# Side-chain changes in a minibinder against a Bradyrhizobium solute-binding protein

The target was a solute-binding protein family 3/N-terminal domain-containing protein from Bradyrhizobium.

Target sequence: MHFVIPKLLVTLLATAVYSSPAFAQAESRLLASIRKVGEVKVAIVSAPPYVVISPSGEATGYGVEIVNLALKGMGLPPMTPVLLAWGAQFPALQAHQVDFVASGQHYTEVHCKVAVYSGPYFVQQSGLYVLPGNPKHLTGVAQIAQNPDIKLAIVAGGSYEPEALRQGVKTEQLVRVPDIQAGAVTVTGGRSEALLLGQVAIPHPEQKGLDFVLDKQSPVYGYGAIFRKEDVSFRDAFNEQLNLLRSNGIMKELLEKSWKEGFEYTRDFNWDLLSKLTKAGDMVPGCE

Starting minibinder sequence: RKKIKLREFFSSMTKESFESLLEYFEAKFEEMGINPEDYDFDEEIVKEFLENVNIEEFNRQADNPRFYVLMYYIAKYMLKERRE

Folding the sequences together gives this model.
Amino acid sequence: MHFVIPKLLVTLLATAVYSSPAFAQAESRLLASIRKVGEVKVAIVSAPPYVVISPSGEATGYGVEIVNLALKGMGLPPMTPVLLAWGAQFPALQAHQVDFVASGQHYTEVHCKVAVYSGPYFVQQSGLYVLPGNPKHLTGVAQIAQNPDIKLAIVAGGSYEPEALRQGVKTEQLVRVPDIQAGAVTVTGGRSEALLLGQVAIPHPEQKGLDFVLDKQSPVYGYGAIFRKEDVSFRDAFNEQLNLLRSNGIMKELLEKSWKEGFEYTRDFNWDLLSKLTKAGDMVPGCE
Amino acid sequence: RKKIKLREFFSSMTKESFESLLEYFEAKFEEMGINPEDYDFDEEIVKEFLENVNIEEFNRQADNPRFYVLMYYIAKYMLKERRE
Repeated sequence: MHFVIPKLLVTLLATAVYSSPAFAQAESRLLASIRKVGEVKVAIVSAPPYVVISPSGEATGYGVEIVNLALKGMGLPPMTPVLLAWGAQFPALQAHQVDFVASGQHYTEVHCKVAVYSGPYFVQQSGLYVLPGNPKHLTGVAQIAQNPDIKLAIVAGGSYEPEALRQGVKTEQLVRVPDIQAGAVTVTGGRSEALLLGQVAIPHPEQKGLDFVLDKQSPVYGYGAIFRKEDVSFRDAFNEQLNLLRSNGIMKELLEKSWKEGFEYTRDFNWDLLSKLTKAGDMVPGCE
Repeated sequence: RKKIKLREFFSSMTKESFESLLEYFEAKFEEMGINPEDYDFDEEIVKEFLENVNIEEFNRQADNPRFYVLMYYIAKYMLKERRE
């Protein structure tokens, strides 16, 4: 093969651009602030098994481990976790009470308008929790939209109701419930034929009298860290560490450790996507 | 002491950060189908909330649509204060 020079030049150019003296000399204010303070404050929330908060306040799980490895690759200490409810995280970011958010919020157009993201470090689709054996032979939201006699349970105030309506499910088909447990009971009790949730929302669904049917037409929801728009240089450096973890197999190893908590059926799908997704714009066009 | 007031919590935000926060809440209201004018938050209520409510109560209520609307009016009030 006699085209080594073009490949080496492209590799050197890409490496030089990323690690160039000019880029390194233009360190973000966030990186400088973190180095001065000696800690990285990261907003998180309990989301087992991805983020697990102990009674003593220690944070563990895949979402904590992958972020801490990326920080280590940047020469930074592990995160100082700041526990905040979902709705408080963006205000805290803008108030500089945290350096970034890594709570596992999926990419949204709303956040893309006002923030920048890392590339994803996990993904999921949604699907249907149904009676064992799937007696109605349900396949997803689009099929339910075409069958007006099928009732679909939706947790009120969640993100799945807008998606169901967008796909043509009628409001008369929706059974709105206050939480996941109430939704599960509507299915086992026969008030609805399905409960629409993310594929990891009810671990071990057979223990609750349910089966899960993946909706293959579901959007893929991506999850990454959230940064202020002025901190894009820090985000880029963080994202390059995620890309290294993606390419060297460590991200896969960490995901495999987390999949034992009832996520086995998502294992190969998640990795097939994550191995190819390097930026938020791969998931939501226009997101940085 | 593990409780800080909302005024202290927001004390480090810049004008640009409050403008970004307003844009965020306006987009959230459109997504949620909420008209913030349907909520009766006048300036005196906003001041009372800033001075007397701690971040832990906000954190507990942060997924409640009423508290999104309150935070919107807090951001508007804080932005007005910075101009003065």

All structures and changes in binding described here came from computation, not measurement.

## Round 1: F9Y and L21Y

The binder's F9, in helix 1, lay against target residues P91, A92 and Q97, and its L21, in helix 2, against F90 and P91. With both changed to tyrosine, predicted binding was far weaker, and the starting design was retained. No reliable binding pose emerged. Larger, hydroxyl-bearing side chains may fit this mostly nonpolar patch poorly, although neither mutation could be blamed individually.

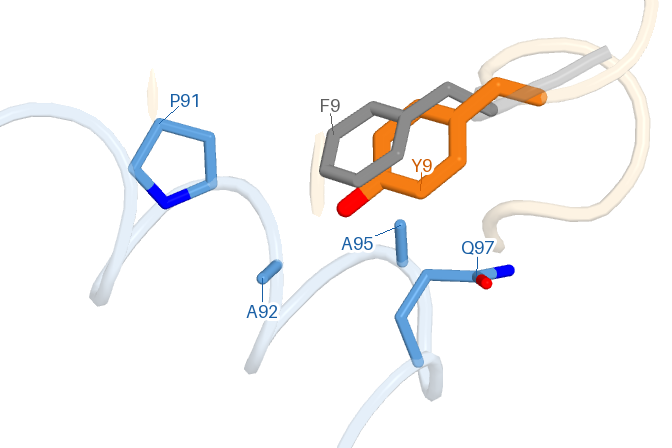
F9Y laid onto the earlier pose, with the old side chain gray, the new one orange, and target residues P91, A92, A95 and Q97 blue. These views use one predicted model apiece and draw its polar contacts as dashes; the text goes by what most predictions agree on, which may be fewer bonds.

## Round 2: S20N

Asparagine replaced the binder's S20, a helix 2 residue hydrogen-bonded to target Q94. The variant ranked better and became the best design so far. N20 lacked that hydrogen bond and only grazed target F90, Q94, V114 and K229, so its contacts did not readily explain the gain.

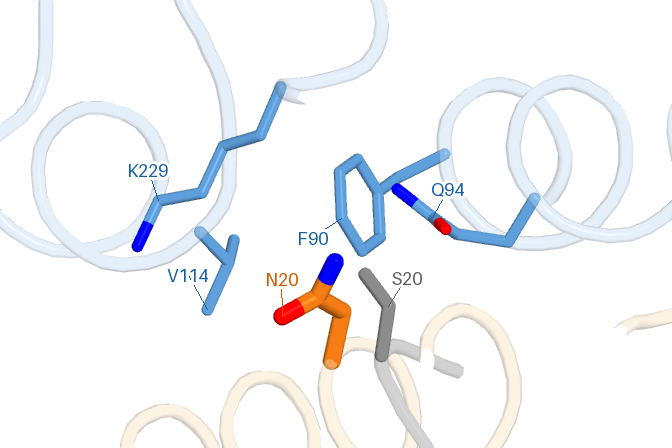
S20N beside target F90, Q94, V114 and K229.

## Round 3: F25L

F25, in binder helix 2, made only glancing contact with target P91. Leucine here lowered predicted affinity and was dropped. L25 had no persistent target contact, and the binder's M71 took over from its F58 against P91. The harm may therefore have been indirect, through altered packing.

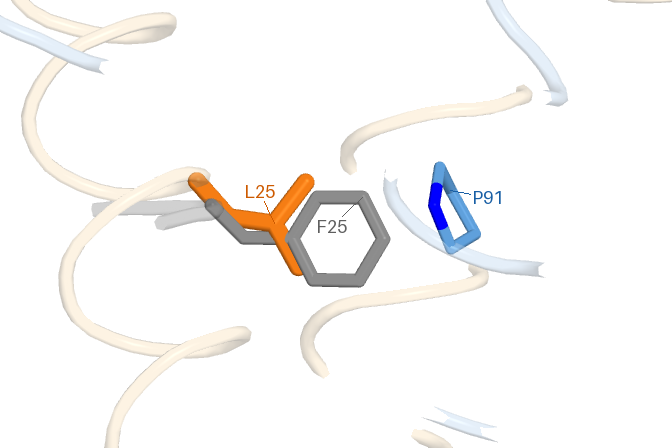
F25L near target P91.

## Round 4: S12G

The binder's loop residue S12, which hydrogen-bonded to the backbone of target A95, became glycine. This mutation was expected to help and was carried forward. G12 made no lasting contact with the target. Glycine allows backbone angles that other residues resist, so an easier turn may have outweighed the lost bond.

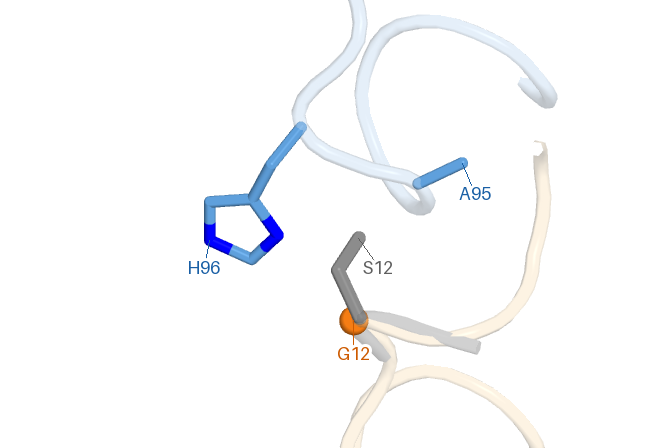
S12G near target A95 and H96.

## Round 5: F58K

In binder helix 4, F58 rested on target A88 and P91. The lysine variant was predicted to bind worse and was set aside. K58 found no stable partner, and the binder's N59 lost its hydrogen bond to the backbone of target A85. A positive charge was probably ill suited to these nonpolar surroundings.

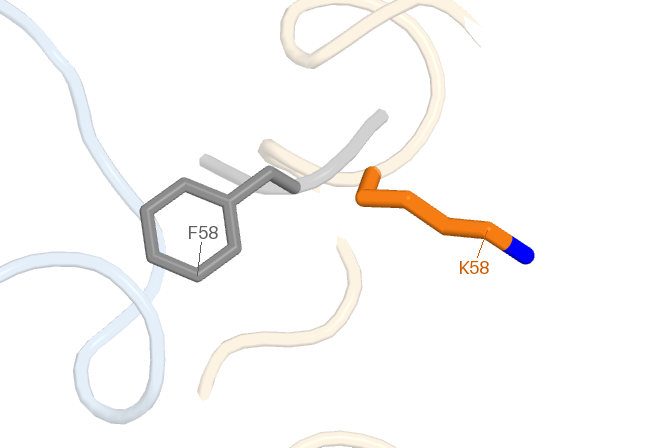
F58K, with the old binder laid onto the new pose and no target residue near enough to draw.

## Round 6: M13A

The binder's M13 reached from its loop to target Q94 and A95. Shortening it to alanine raised predicted affinity, and M13A joined S20N and S12G. A13 only brushed those residues, but the binder's S17 and L21 gained contact with Q94, with S17 also hydrogen-bonding to its backbone. Less bulk in the loop may have let helix 2 settle closer.

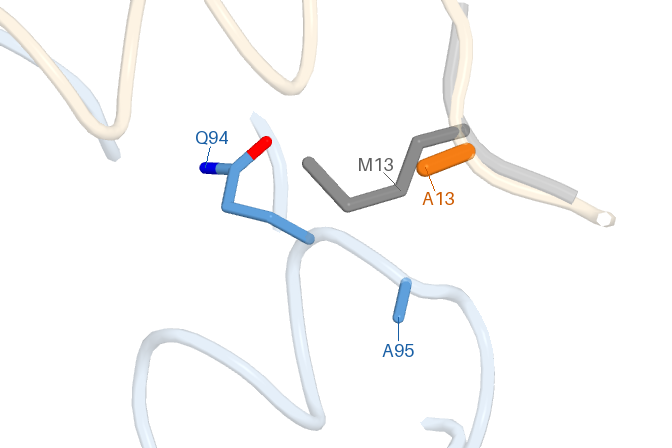
M13A near target Q94 and A95, with the old binder laid onto the new pose.

## Round 7: N20R and A27S

Along binder helix 2, N20 now lay against target Q94 and V114, and A27 against V110. Changing them to arginine and serine left predicted binding about the same, and neither was adopted. The old contacts persisted, while R20 added contact with target K229 and a salt bridge to E230, and S27 hydrogen-bonded to target K113. These polar interactions may only have repaid the cost of displacing water.

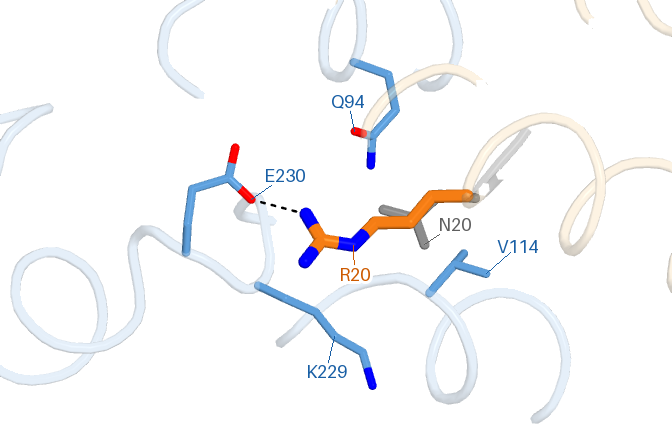
N20R among target Q94, V114, K229 and E230.

## Round 8: A27G

Glycine removed the methyl group of binder A27, which sat against target V110. The variant ranked about level with the best design so far, so alanine stayed. G27 scarcely reached V110, but hydrogen bonds appeared from binder Y24 to target H111, and from binder N59 and D63 to the target backbone at L83 and W86, respectively. Gains and losses may have cancelled.

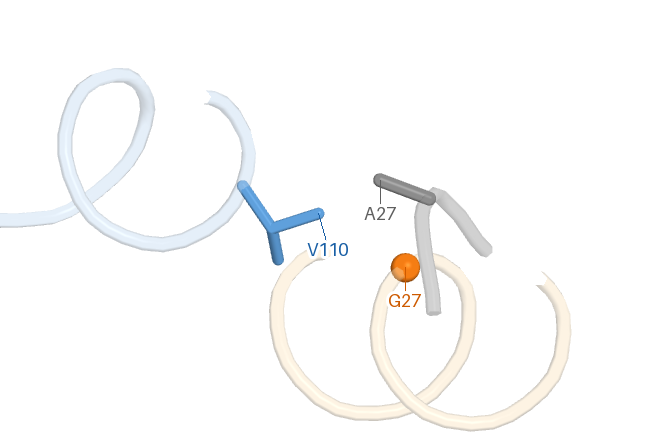
A27G beside target V110.

## Round 9: L21F

The binder's L21, nestled against target F90, P91 and Q94, was changed to phenylalanine. Predicted affinity was far lower, and leucine was retained. F21 still met P91 and Q94 but not F90, and binder N20 lost contact with target V114. The rigid ring was probably too bulky for this site, which would also fit the result with tyrosine in round 1.

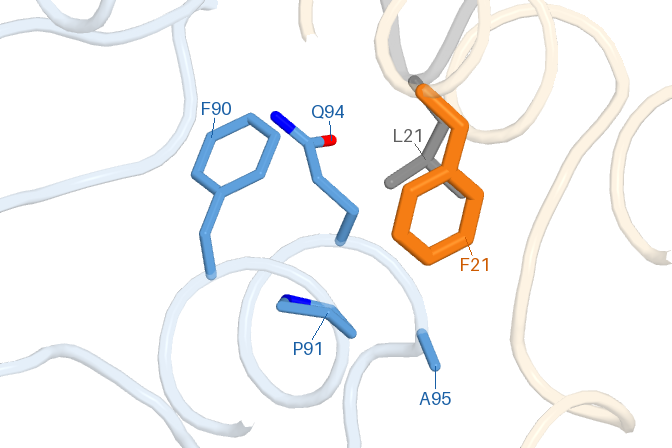
L21F among target F90, P91, Q94 and A95.

## Round 10: F25A

Binder F25, at the fringe of target P91, was cut back to alanine. Predicted affinity hardly moved, and the mutation was not kept. A25 had no regular target contact, binder F58 gained contact with P91, and binder F67 replaced Y68 against target G87. The ring thus seemed dispensable, so lost bulk alone was unlikely to explain leucine's earlier penalty.

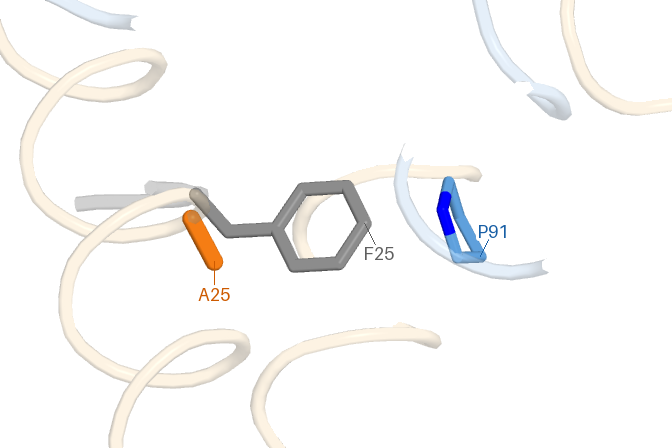
F25A near target P91.

## Round 11: A13Y and F25M

Tyrosine replaced the binder's A13, which skimmed target Q94 and A95, and methionine replaced its F25, which skimmed P91. The pair ranked far worse and was discarded. The binder could not be placed with confidence. A large ring may have crowded the loop where alanine had been favored, though M25 could also have contributed.

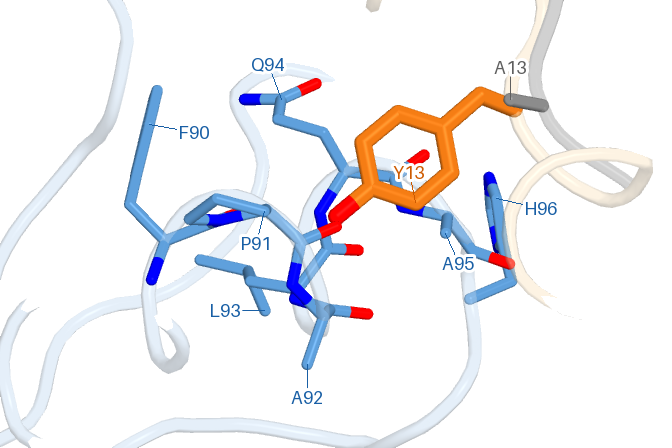
A13Y laid onto the earlier pose, beside target residues F90 through H96.

## Round 12: F9A and L21E

Binder F9 covered target P91, A92, A95 and Q97, with its backbone hydrogen-bonded to Q97, while binder L21 met F90, P91 and Q94. With alanine and glutamate in their places, the design was predicted to bind far worse, and both mutations were rejected. No dependable pose was found. Removing a ring and burying a charge could each have disrupted the nonpolar contact around P91.

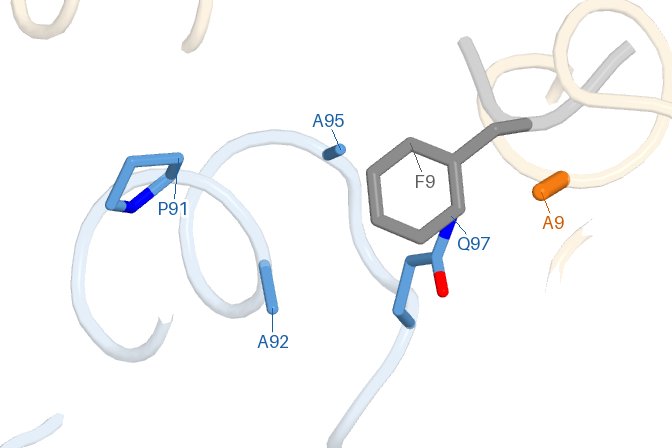
F9A with target P91, A92, A95 and Q97.

## Round 13: Y24R

Y24, in binder helix 2, lay across target F90, V110, H111 and V114. Arginine here was expected to hurt greatly, so tyrosine remained. The variant's position on the target was uncertain. A flexible, charged side chain probably could not stand in for an aromatic ring on this largely hydrophobic surface.

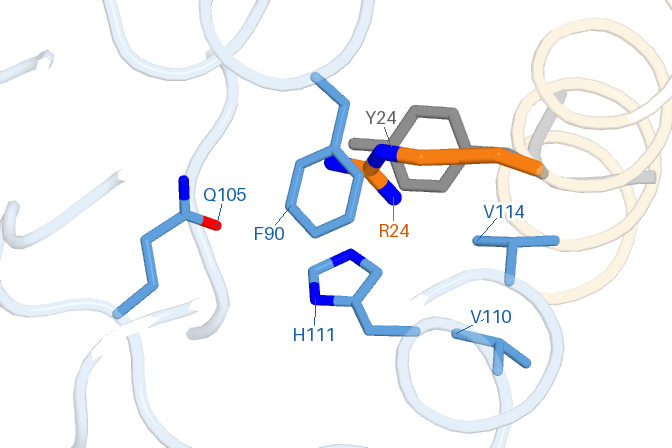
Y24R with target F90, Q105, V110, H111 and V114.

## Round 14: F58I

The binder's F58, at this stage resting on target A88, became isoleucine. Predicted binding was essentially unchanged, and phenylalanine stayed. Like lysine before it, I58 held no consistent target contact. This suggested that lysine's penalty owed more to its charge, or to the lost N59 hydrogen bond, than to the missing ring.

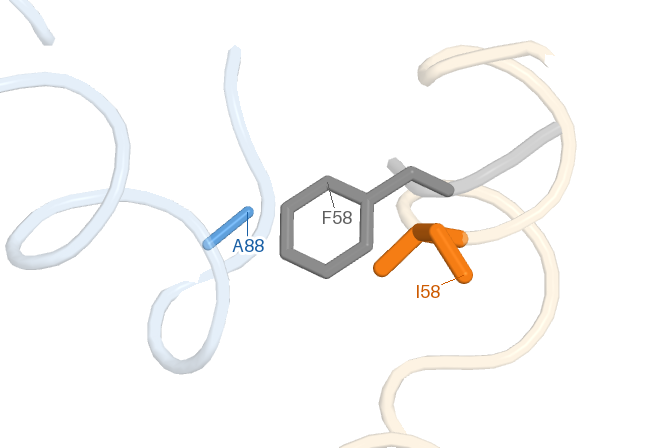
F58I near target A88.

## Round 15: M32Q

M32, in binder helix 2, lightly touched target E161 and L165. The glutamine variant ranked about the same and was not pursued. Q32 made no sustained target contact, and methionine's marginal one had apparently been worth little.

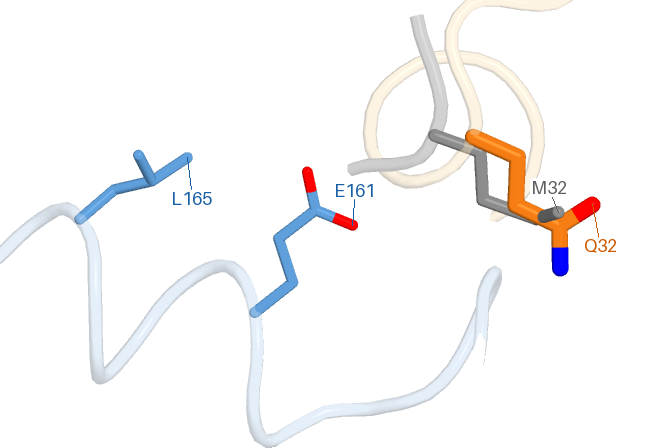
M32Q near target E161 and L165.

## Round 16: N52E

Glutamate replaced N52, a residue of binder helix 3 with no persistent target contact. The mutation was expected neither to help nor to hurt, and was left out. E52 also stayed clear of the target, which probably explained why its charge was tolerated.

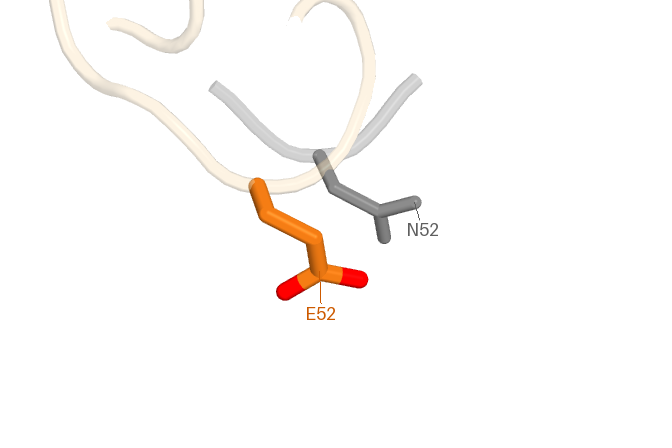
N52E, with no target residue close enough to draw.

## Round 17: I4M and S17N

The binder's I4, in a loop, had no regular target contact, while its S17, in helix 2, touched target Q94 and hydrogen-bonded to its backbone. With methionine and asparagine at these positions, predicted binding was stronger, and both were kept.

M4 just reached target Q97. N17 stayed against Q94 and formed hydrogen bonds with target Q94, H96 and E230. Elsewhere, binder D63 met target R176, and binder Y68 hydrogen-bonded to the backbone of target G157. The asparagine amide, both a donor and an acceptor, offered a plausible explanation, but neither mutation was tested alone.

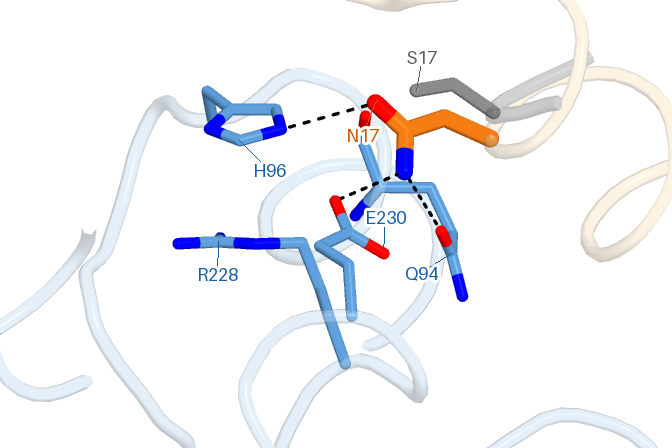
S17N among target Q94, H96, R228 and E230.

## The final design

The best design overall carried I4M, S12G, M13A, S17N and S20N. It was predicted to bind far better than the starting design, and its interface was modelled with confidence.

Final sequence: RKKMKLREFFSGATKENFENLLEYFEAKFEEMGINPEDYDFDEEIVKEFLENVNIEEFNRQADNPRFYVLMYYIAKYMLKERRE

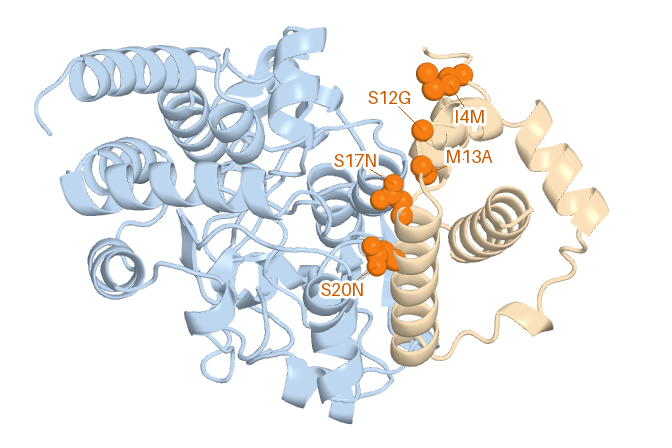
The whole final complex, with the target pale blue, the binder pale orange, and side chains that differ from the start as orange spheres.

## What this target wants from a binder

The predictions favored closely fitted nonpolar side chains on the target helices bearing P91 and V110. In the binder, these were aromatic F9 and F10 over target P91 and A95, leucine at position 21 against F90 and P91, and aromatic Y24 across F90, V110, H111 and V114. Single mutations supported the roles of L21 and Y24, whereas F9 was changed only alongside L21, and F10 never.

Around this core, the predictions favored small residues at binder loop positions 12 and 13, and asparagine at 20 and, together with M4, at 17. Binder F58, N59, D63 and Y68 extended the interface, with position 58 accepting either phenylalanine or isoleucine.

The changes to avoid were a ring at binder position 21, arginine at 24, lysine at 58 and leucine at 25. Tyrosine at 13 and glutamate at 21 were also suspect, though each was tried only in a pair. Extra polar contacts from positions 20 and 27, including a salt bridge, brought no predicted gain.